Redesigning a nanobody against a Motilimonas DUF5062 family protein

The target is a DUF5062 family protein from Motilimonas, possibly one domain of it: MKKVKNEAQLLKKALEIGLKYAAQRGYGQLEKYVTQKDKVEVVYRLLVQDKQITPLPADKEDSQQLKHKLIIWISKMLPADHELLK

The starting nanobody, numbered sequentially rather than by an antibody scheme: QVQLQESGGGLEQPGGSLRLSCATSGVSSRIFFDGWYRQAPGKQRELVATFGSGGTTNYADFVEGRFTISRDNAKNTVYLQMNGLRPEDTAVYYCHALLYNYGTGRIGEYWGQGTQVTVSS

The predicted pose of the binder on its target:
Amino acid sequence: MKKVKNEAQLLKKALEIGLKYAAQRGYGQLEKYVTQKDKVEVVYRLLVQDKQITPLPADKEDSQQLKHKLIIWISKMLPADHELLK
Amino acid sequence: QVQLQESGGGLEQPGGSLRLSCATSGVSSRIFFDGWYRQAPGKQRELVATFGSGGTTNYADFVEGRFTISRDNAKNTVYLQMNGLRPEDTAVYYCHALLYNYGTGRIGEYWGQGTQVTVSS
Repeated sequence: MKKVKNEAQLLKKALEIGLKYAAQRGYGQLEKYVTQKDKVEVVYRLLVQDKQITPLPADKEDSQQLKHKLIIWISKMLPADHELLK
Repeated sequence: QVQLQESGGGLEQPGGSLRLSCATSGVSSRIFFDGWYRQAPGKQRELVATFGSGGTTNYADFVEGRFTISRDNAKNTVYLQMNGLRPEDTAVYYCHALLYNYGTGRIGEYWGQGTQVTVSS
């Protein structure tokens, strides 16, 4: 398992960007209606559906693994010199 | 195939009550939120109430405490208890959900066919 610096801040950024992505797909009310835990799952499912990330095995879809997939995804999407990647 | 089926609409007098139901059937799925929209003739579809994933409820301002959304997870059914009905509540009421379909592996929004609520003037 790869350790990633600033994981909490990266997760926050991943949800920020992921929810904007979801809003562009028509799911713009997630902030009001969905818990933080379930926002992670919704973003994860959308990214898998749109082939932006590969799915975890079904028996590995626990909350921490979903968060980690989003952290890795956002780490690849941010500019290489972004402060959260240092 | 996921299906949302509304029931409980009908004709009521002002001040009366109706209870709408929306059952989700057809596949194993996880509902992230569901709820109710309405559309009166010549108007845009508007949100009425939402039951969120953590059990949080949200209501449009025009509800003014008259409607209550609830959910029976064992039946995969969301309800809208409508009290204090007014003629301006006349509309087709649509069930709406964001869900993940375990059978297809897809997440998406689903809509019911609508149920007519008519409140006499």

All structures and binding outcomes here are computed predictions, not measurements.

The first design is F33E/G52R. Binder F33, in CDR1, rests against target L30, Y33 and V34, while G52, in CDR2, grazes target Y33. What verdict describes the consequence for binding?

Prediction: Decline. The drop is large, and the model cannot place the binder reliably. A charge probably suits this largely nonpolar patch poorly, and arginine may not fit where glycine sat, but the two effects cannot be separated. The starting nanobody remains the reference, the best design so far, on which each new one is built and judged.

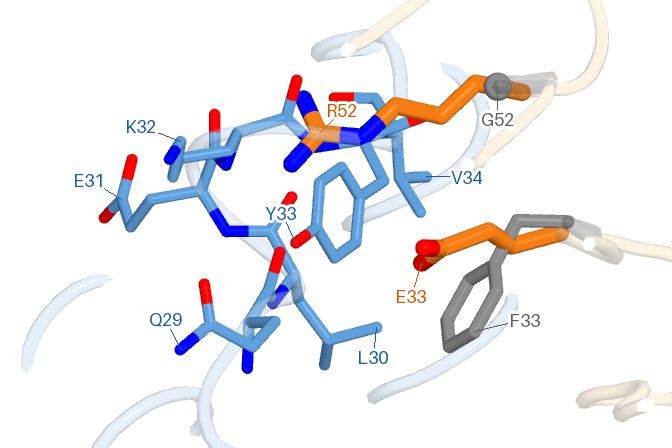
F33E/G52R laid onto the reference pose, with old side chains gray, new ones orange and target residues, including L30, Y33 and V34, blue. Here and below, any dashes link polar atoms that lie close in one sampled model; the text goes by what most predictions agree on, which may be fewer bonds.

Binder F32, in CDR1, lies against target D38, E41 and V42, and E109, in CDR3, meets target Y27. Should F32M/E109V go into the affinity-maturation round?

Prediction: No; it seems to undermine binding severely. No dependable complex emerges. Losing the ring at 32 or the polar side chain at 109 could be responsible.

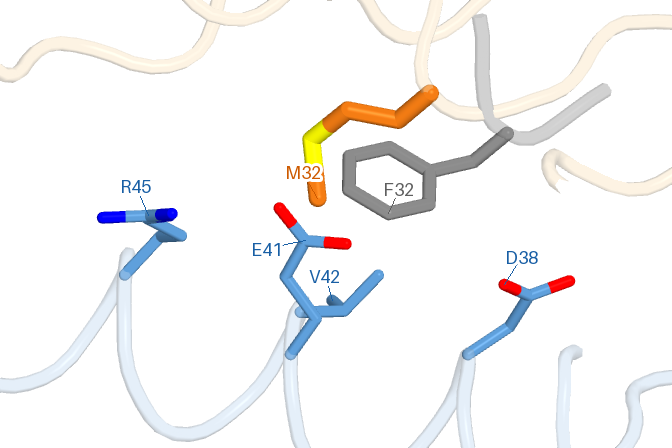
F32M beside target D38, E41, V42 and R45.

In the binder's CDR3, L98 contacts target Y27 and V42, and Y100 leans on target R45. True or false: L98I/Y100L makes the nanobody a weaker binder.

Prediction: True, it becomes much weaker. Its position on the target is now uncertain. Isoleucine branches closer to the backbone than leucine, and leucine lacks a flat ring to lay against arginine, so either mutation could spoil the fit.

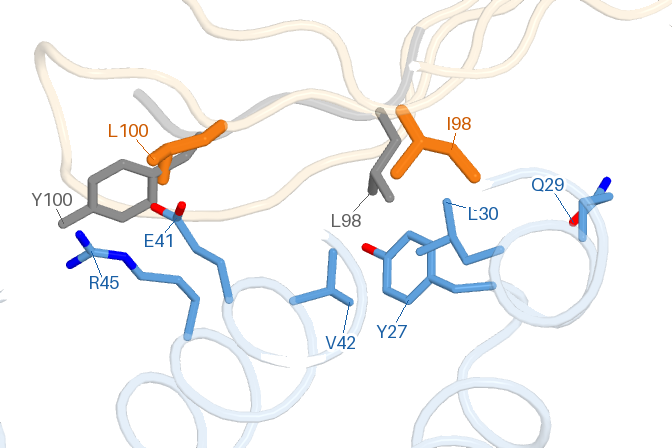
L98I/Y100L with target residues including Y27, V42 and R45.

E109H replaces the binder's glutamate that sits against target Y27. How does it change affinity for the target?

Prediction: It probably raises it. H109 keeps the Y27 contact and adds a hydrogen bond to the backbone of target G26. A ring that can both pack and hydrogen-bond seems to suit this target loop, even though binder F33 loses its contact with target L30, and binder L98 with target V42. This design becomes the reference.

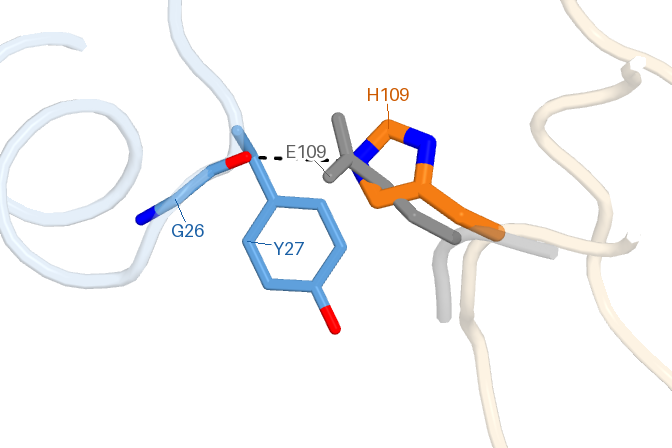
E109H next to target G26 and Y27.

Binder G54, in CDR2, only brushes target T35. Does G54R leave affinity intact?

Prediction: No, affinity drops sharply. R54 settles against T35, but neighboring binder S53 loses its packing against target D38. The added side chain may disturb the CDR2 turn, costing more than the new contact supplies.

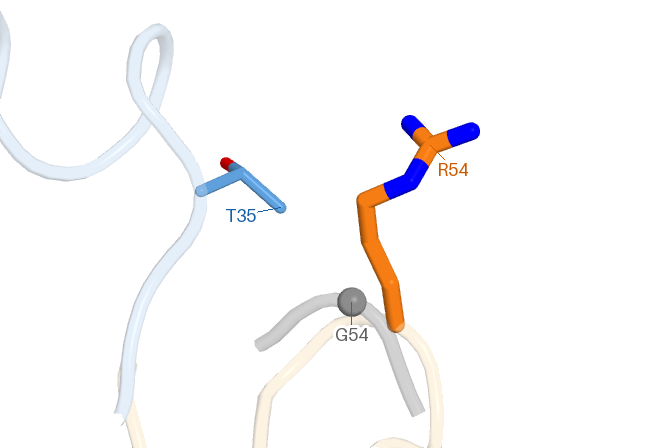
G54R near target T35.

F32M now comes alone, replacing the binder ring that covers target D38, E41 and V42. What is the effect on binding?

Prediction: Decline. It is steep, and no reliable binding arrangement is found, so F32M suffices to do the damage. Methionine is hydrophobic too, which suggests that the flat, rigid shape of phenylalanine matters against this helix.

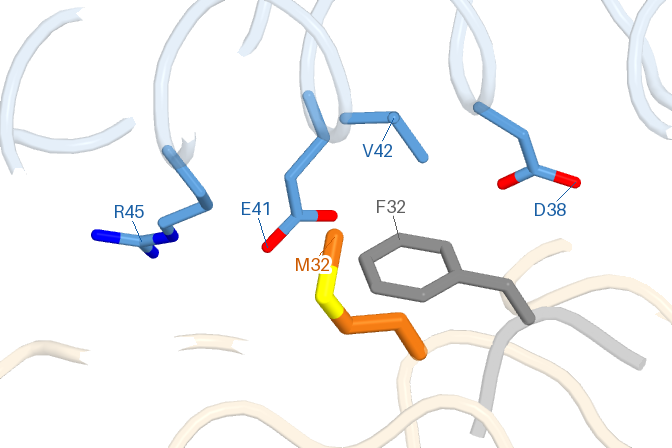
F32M facing target D38, E41, V42 and R45.

Binder F33 contacts target Y33 and V34, and F33Y adds a hydroxyl to its ring. Is this mutation worth taking into affinity maturation?

Prediction: Optional; binding seems unaffected. The new tyrosine touches the same residues, so the ring presumably does the work. The reference keeps F33.

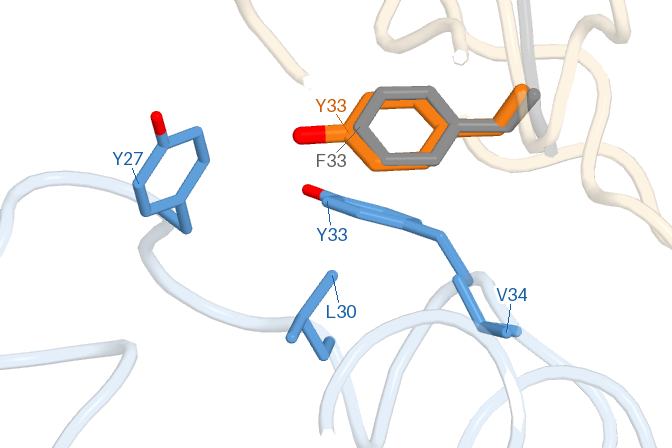
Binder F33Y among target Y27, L30, Y33 and V34.

In the reference, CDR1 residue R30 forms a salt bridge with target D38. CDR3 residue I107 lies against target V42, R45 and L46, and its backbone hydrogen-bonds to target Y27 and Q49. True or false: R30K/I107L weakens binding.

Prediction: False, binding becomes stronger. K30 pairs with both D38 and E41 of the target, as arginine did in the starting model, and also rests against E41. L107 keeps the backbone hydrogen bonds and shifts its packing to target Y27. Better charge pairing, a better fit at Y27 or both could explain the gain. The pair joins E109H in the reference.

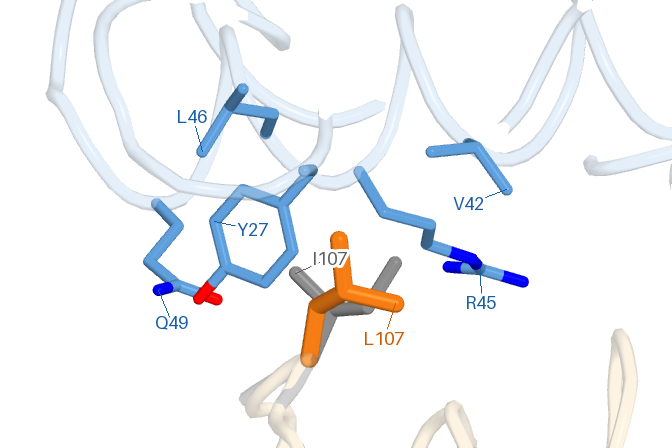
I107L with target Y27, V42, R45, L46 and Q49.

Binder R106, in CDR3, lies along target Q49. What does R106H do to affinity?

Prediction: It probably leaves it unchanged. H106 hardly reaches Q49, and binder L107 trades its packing on target Y27 for L46. The side-chain contact at 106 appears to contribute little, and the mutation is not kept.

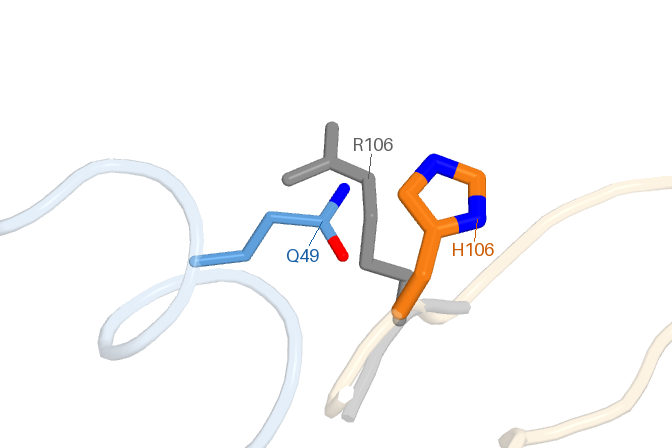
R106H beside target Q49.

G54L puts a hydrophobic side chain on the binder's CDR2 glycine, which skims target T35. Does affinity hold steady?

Prediction: No, it drops. L54 makes fuller contact with T35, as arginine did. Since charged and nonpolar replacements both lose, this turn probably needs glycine's small size or backbone freedom.

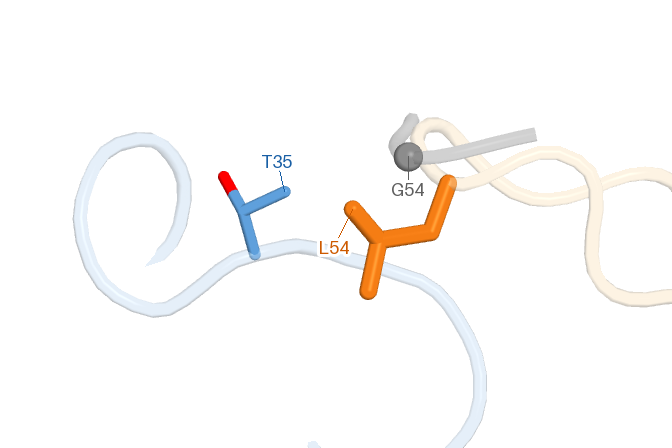
G54L next to target T35.

Binder F33 sits against target Y33 and V34, and N58, in CDR2, touches that same target tyrosine. Which word sums up the effect of F33T/N58Y on binding?

Prediction: Decline. Y58 maintains the contact with target Y33, but binder T33 only grazes target L30 and V34. Threonine may be too small to stand in for the ring, although this design alone cannot assign the loss.

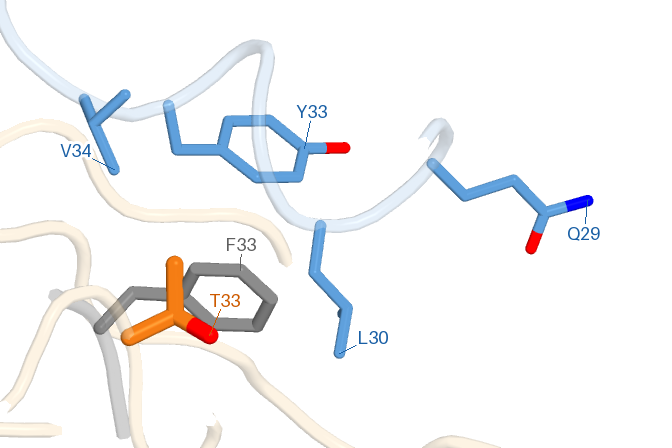
Binder F33T with target Q29, L30, Y33 and V34.

Binder G108, in CDR3, makes glancing contact with target Y27. Should G108Y be carried forward?

Prediction: No; it seems to weaken binding greatly. Y108 still scarcely meets Y27, while binder L107 gains contacts with target R45 and L46. The contacts do not explain the loss, though the loop may depend on glycine's flexibility.

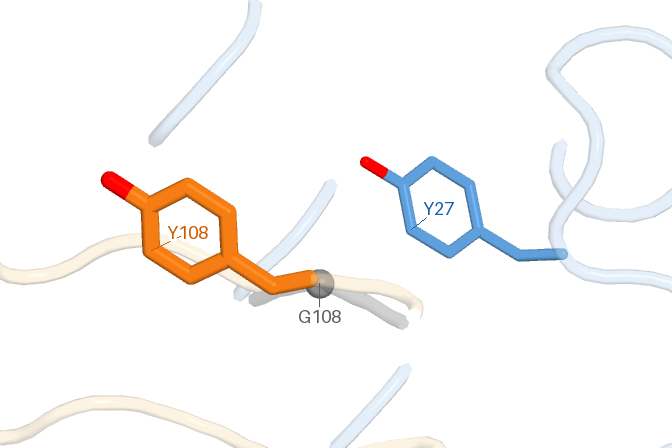
G108Y near target Y27.

In the binder's CDR3, Y102 lightly touches target E41 and R45, while L107 rests on target Y27 and hydrogen-bonds through its backbone to Y27 and Q49. True or false: Y102F/L107V gives a weaker binder.

Prediction: True, it becomes weaker. F102 brushes only R45. V107 keeps the leucine's interactions and adds packing against target R45 and L46, so touching more residues need not help. The missing hydroxyl or valine's shorter, branched shape might be the cause.

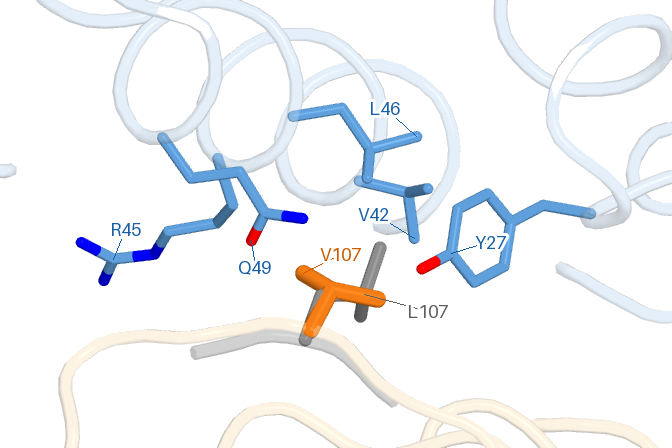
L107V among target Y27, V42, R45, L46 and Q49.

F32R/G108R places positive charges at two binder positions, replacing the ring against target D38, E41 and V42 and the glycine at the edge of target Y27. How does affinity respond?

Prediction: It probably falls a long way. The model settles on no trustworthy complex. Arginine might seem a natural partner for D38 and E41, but both mutations remove residues whose replacement has already been costly, and either could account for the result.

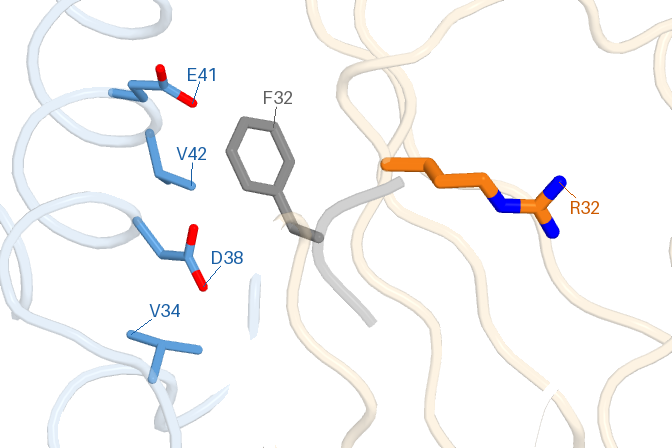
F32R beside target V34, D38, E41 and V42.

F33Y/N58Y introduces two tyrosines into the binder. In the reference, F33 contacts target Y33 and V34, and N58 contacts target Y33. Does the pair leave affinity where it was?

Prediction: No, affinity increases. Binder Y33 preserves the ring's contacts, while Y58 lies against target K32 and Y33 and hydrogen-bonds to the K32 backbone. That extra reach is a plausible source of the gain, since F33Y was neutral earlier, but N58Y is never tested alone. This design differs from F33T/N58Y only at 33, which supports the value of a ring there. Both tyrosines enter the reference.

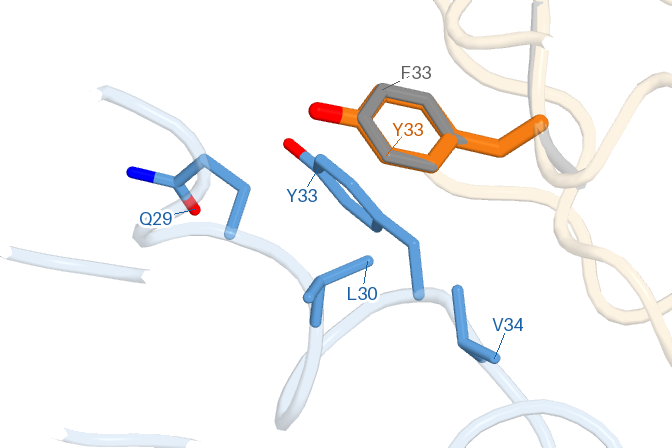
Binder F33Y with target Q29, L30, Y33 and V34.

F32R/Y33F changes adjacent CDR1 rings: F32, against target D38, E41 and V42, and binder Y33, against target Y33 and V34. What is the binding consequence?

Prediction: Decline. The loss is large, and the binder has no well-defined placement. Phenylalanine at 33 served in earlier references, so F32R is the likelier cause, though it is not isolated.

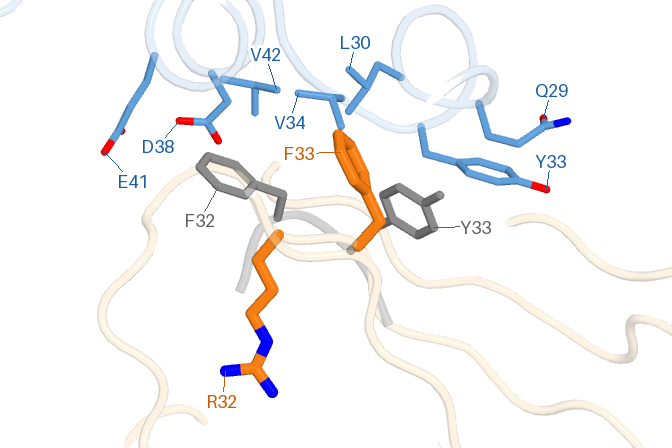
Binder F32R/Y33F laid onto the reference pose, with target residues including Y33, V34, D38, E41 and V42.

F32L/G105L puts leucine in place of the binder ring on target D38, E41 and V42, and of a CDR3 glycine that just reaches target Q49. Does it belong in the affinity-maturation round?

Prediction: No; it appears to undermine binding badly. The modelled complex is too uncertain to read contacts from. The result fits a need for phenylalanine at 32, but G105L could also distort CDR3.

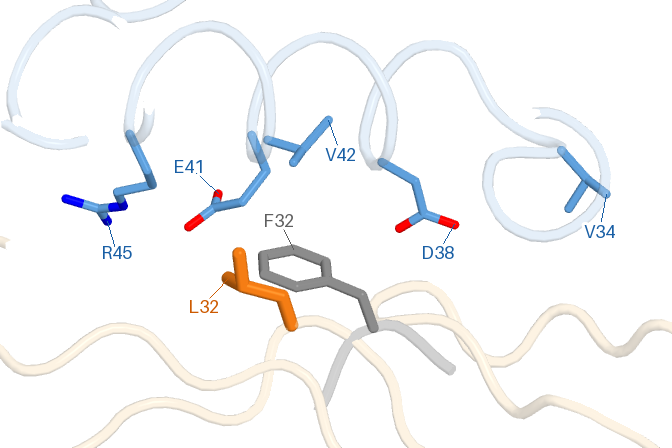
F32L facing target V34, D38, E41, V42 and R45.

Binder R106 rests against target Q49, and R106Q removes its charge. True or false: this mutation weakens binding.

Prediction: False; binding barely shifts. Q106 stays against Q49 and adds a hydrogen bond to it, which may merely replace bonds to water. As with histidine, the position seems tolerant, and the reference keeps R106.

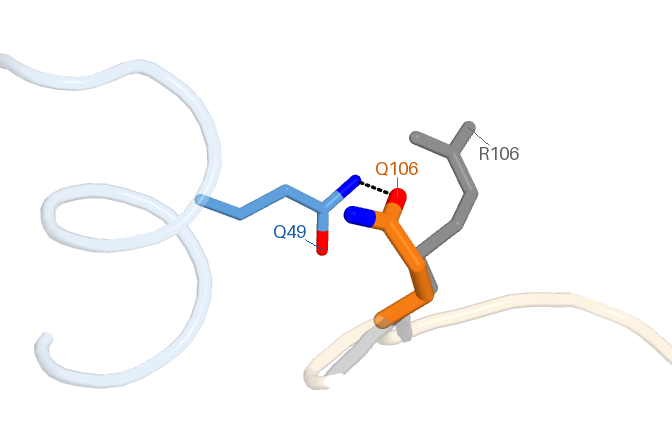
R106Q next to target Q49.

The best design overall carries R30K/F33Y/N58Y/I107L/E109H and is predicted to bind far better than the starting nanobody: QVQLQESGGGLEQPGGSLRLSCATSGVSSKIFYDGWYRQAPGKQRELVATFGSGGTTYYADFVEGRFTISRDNAKNTVYLQMNGLRPEDTAVYYCHALLYNYGTGRLGHYWGQGTQVTVSS

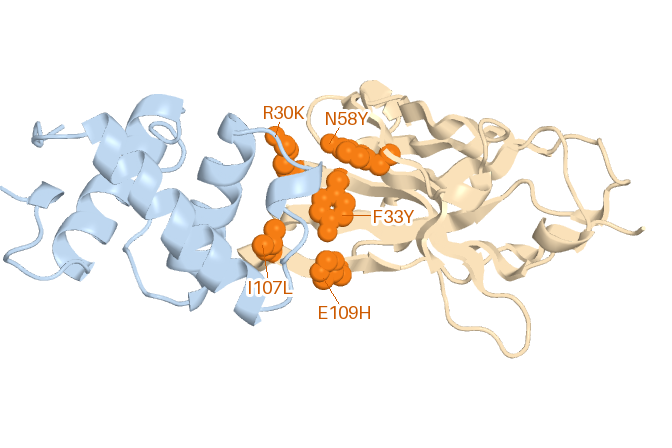
The whole final complex, with the target pale blue, the binder pale orange and side chains that differ from the start as orange spheres.

Against the target helix bearing D38, E41 and V42, the predictions favor a positive side chain at binder position 30, lysine in the best design, and phenylalanine at 32. Every design that replaces F32 fares far worse, although only methionine is tested alone.

Around target K32 to T35, they favor an aromatic ring at binder 33, with tyrosines at both 33 and 58 the best combination tried. Binder T50 and S53 are never varied, but in the model T50 touches target Y33, and S53 hydrogen-bonds to target Y33, T35 and D38.

Near target G26 and Y27, they favor histidine at binder 109 and, alongside K30, leucine at 107. Binder L98 and Y100, which meet target Y27 and R45, are best retained, while 106 accepts arginine, histidine or glutamine. The predictions argue against bulky replacements for binder G54 and G108 and against giving up the interface's aromatic rings, even where a mutation seems to offer an extra contact.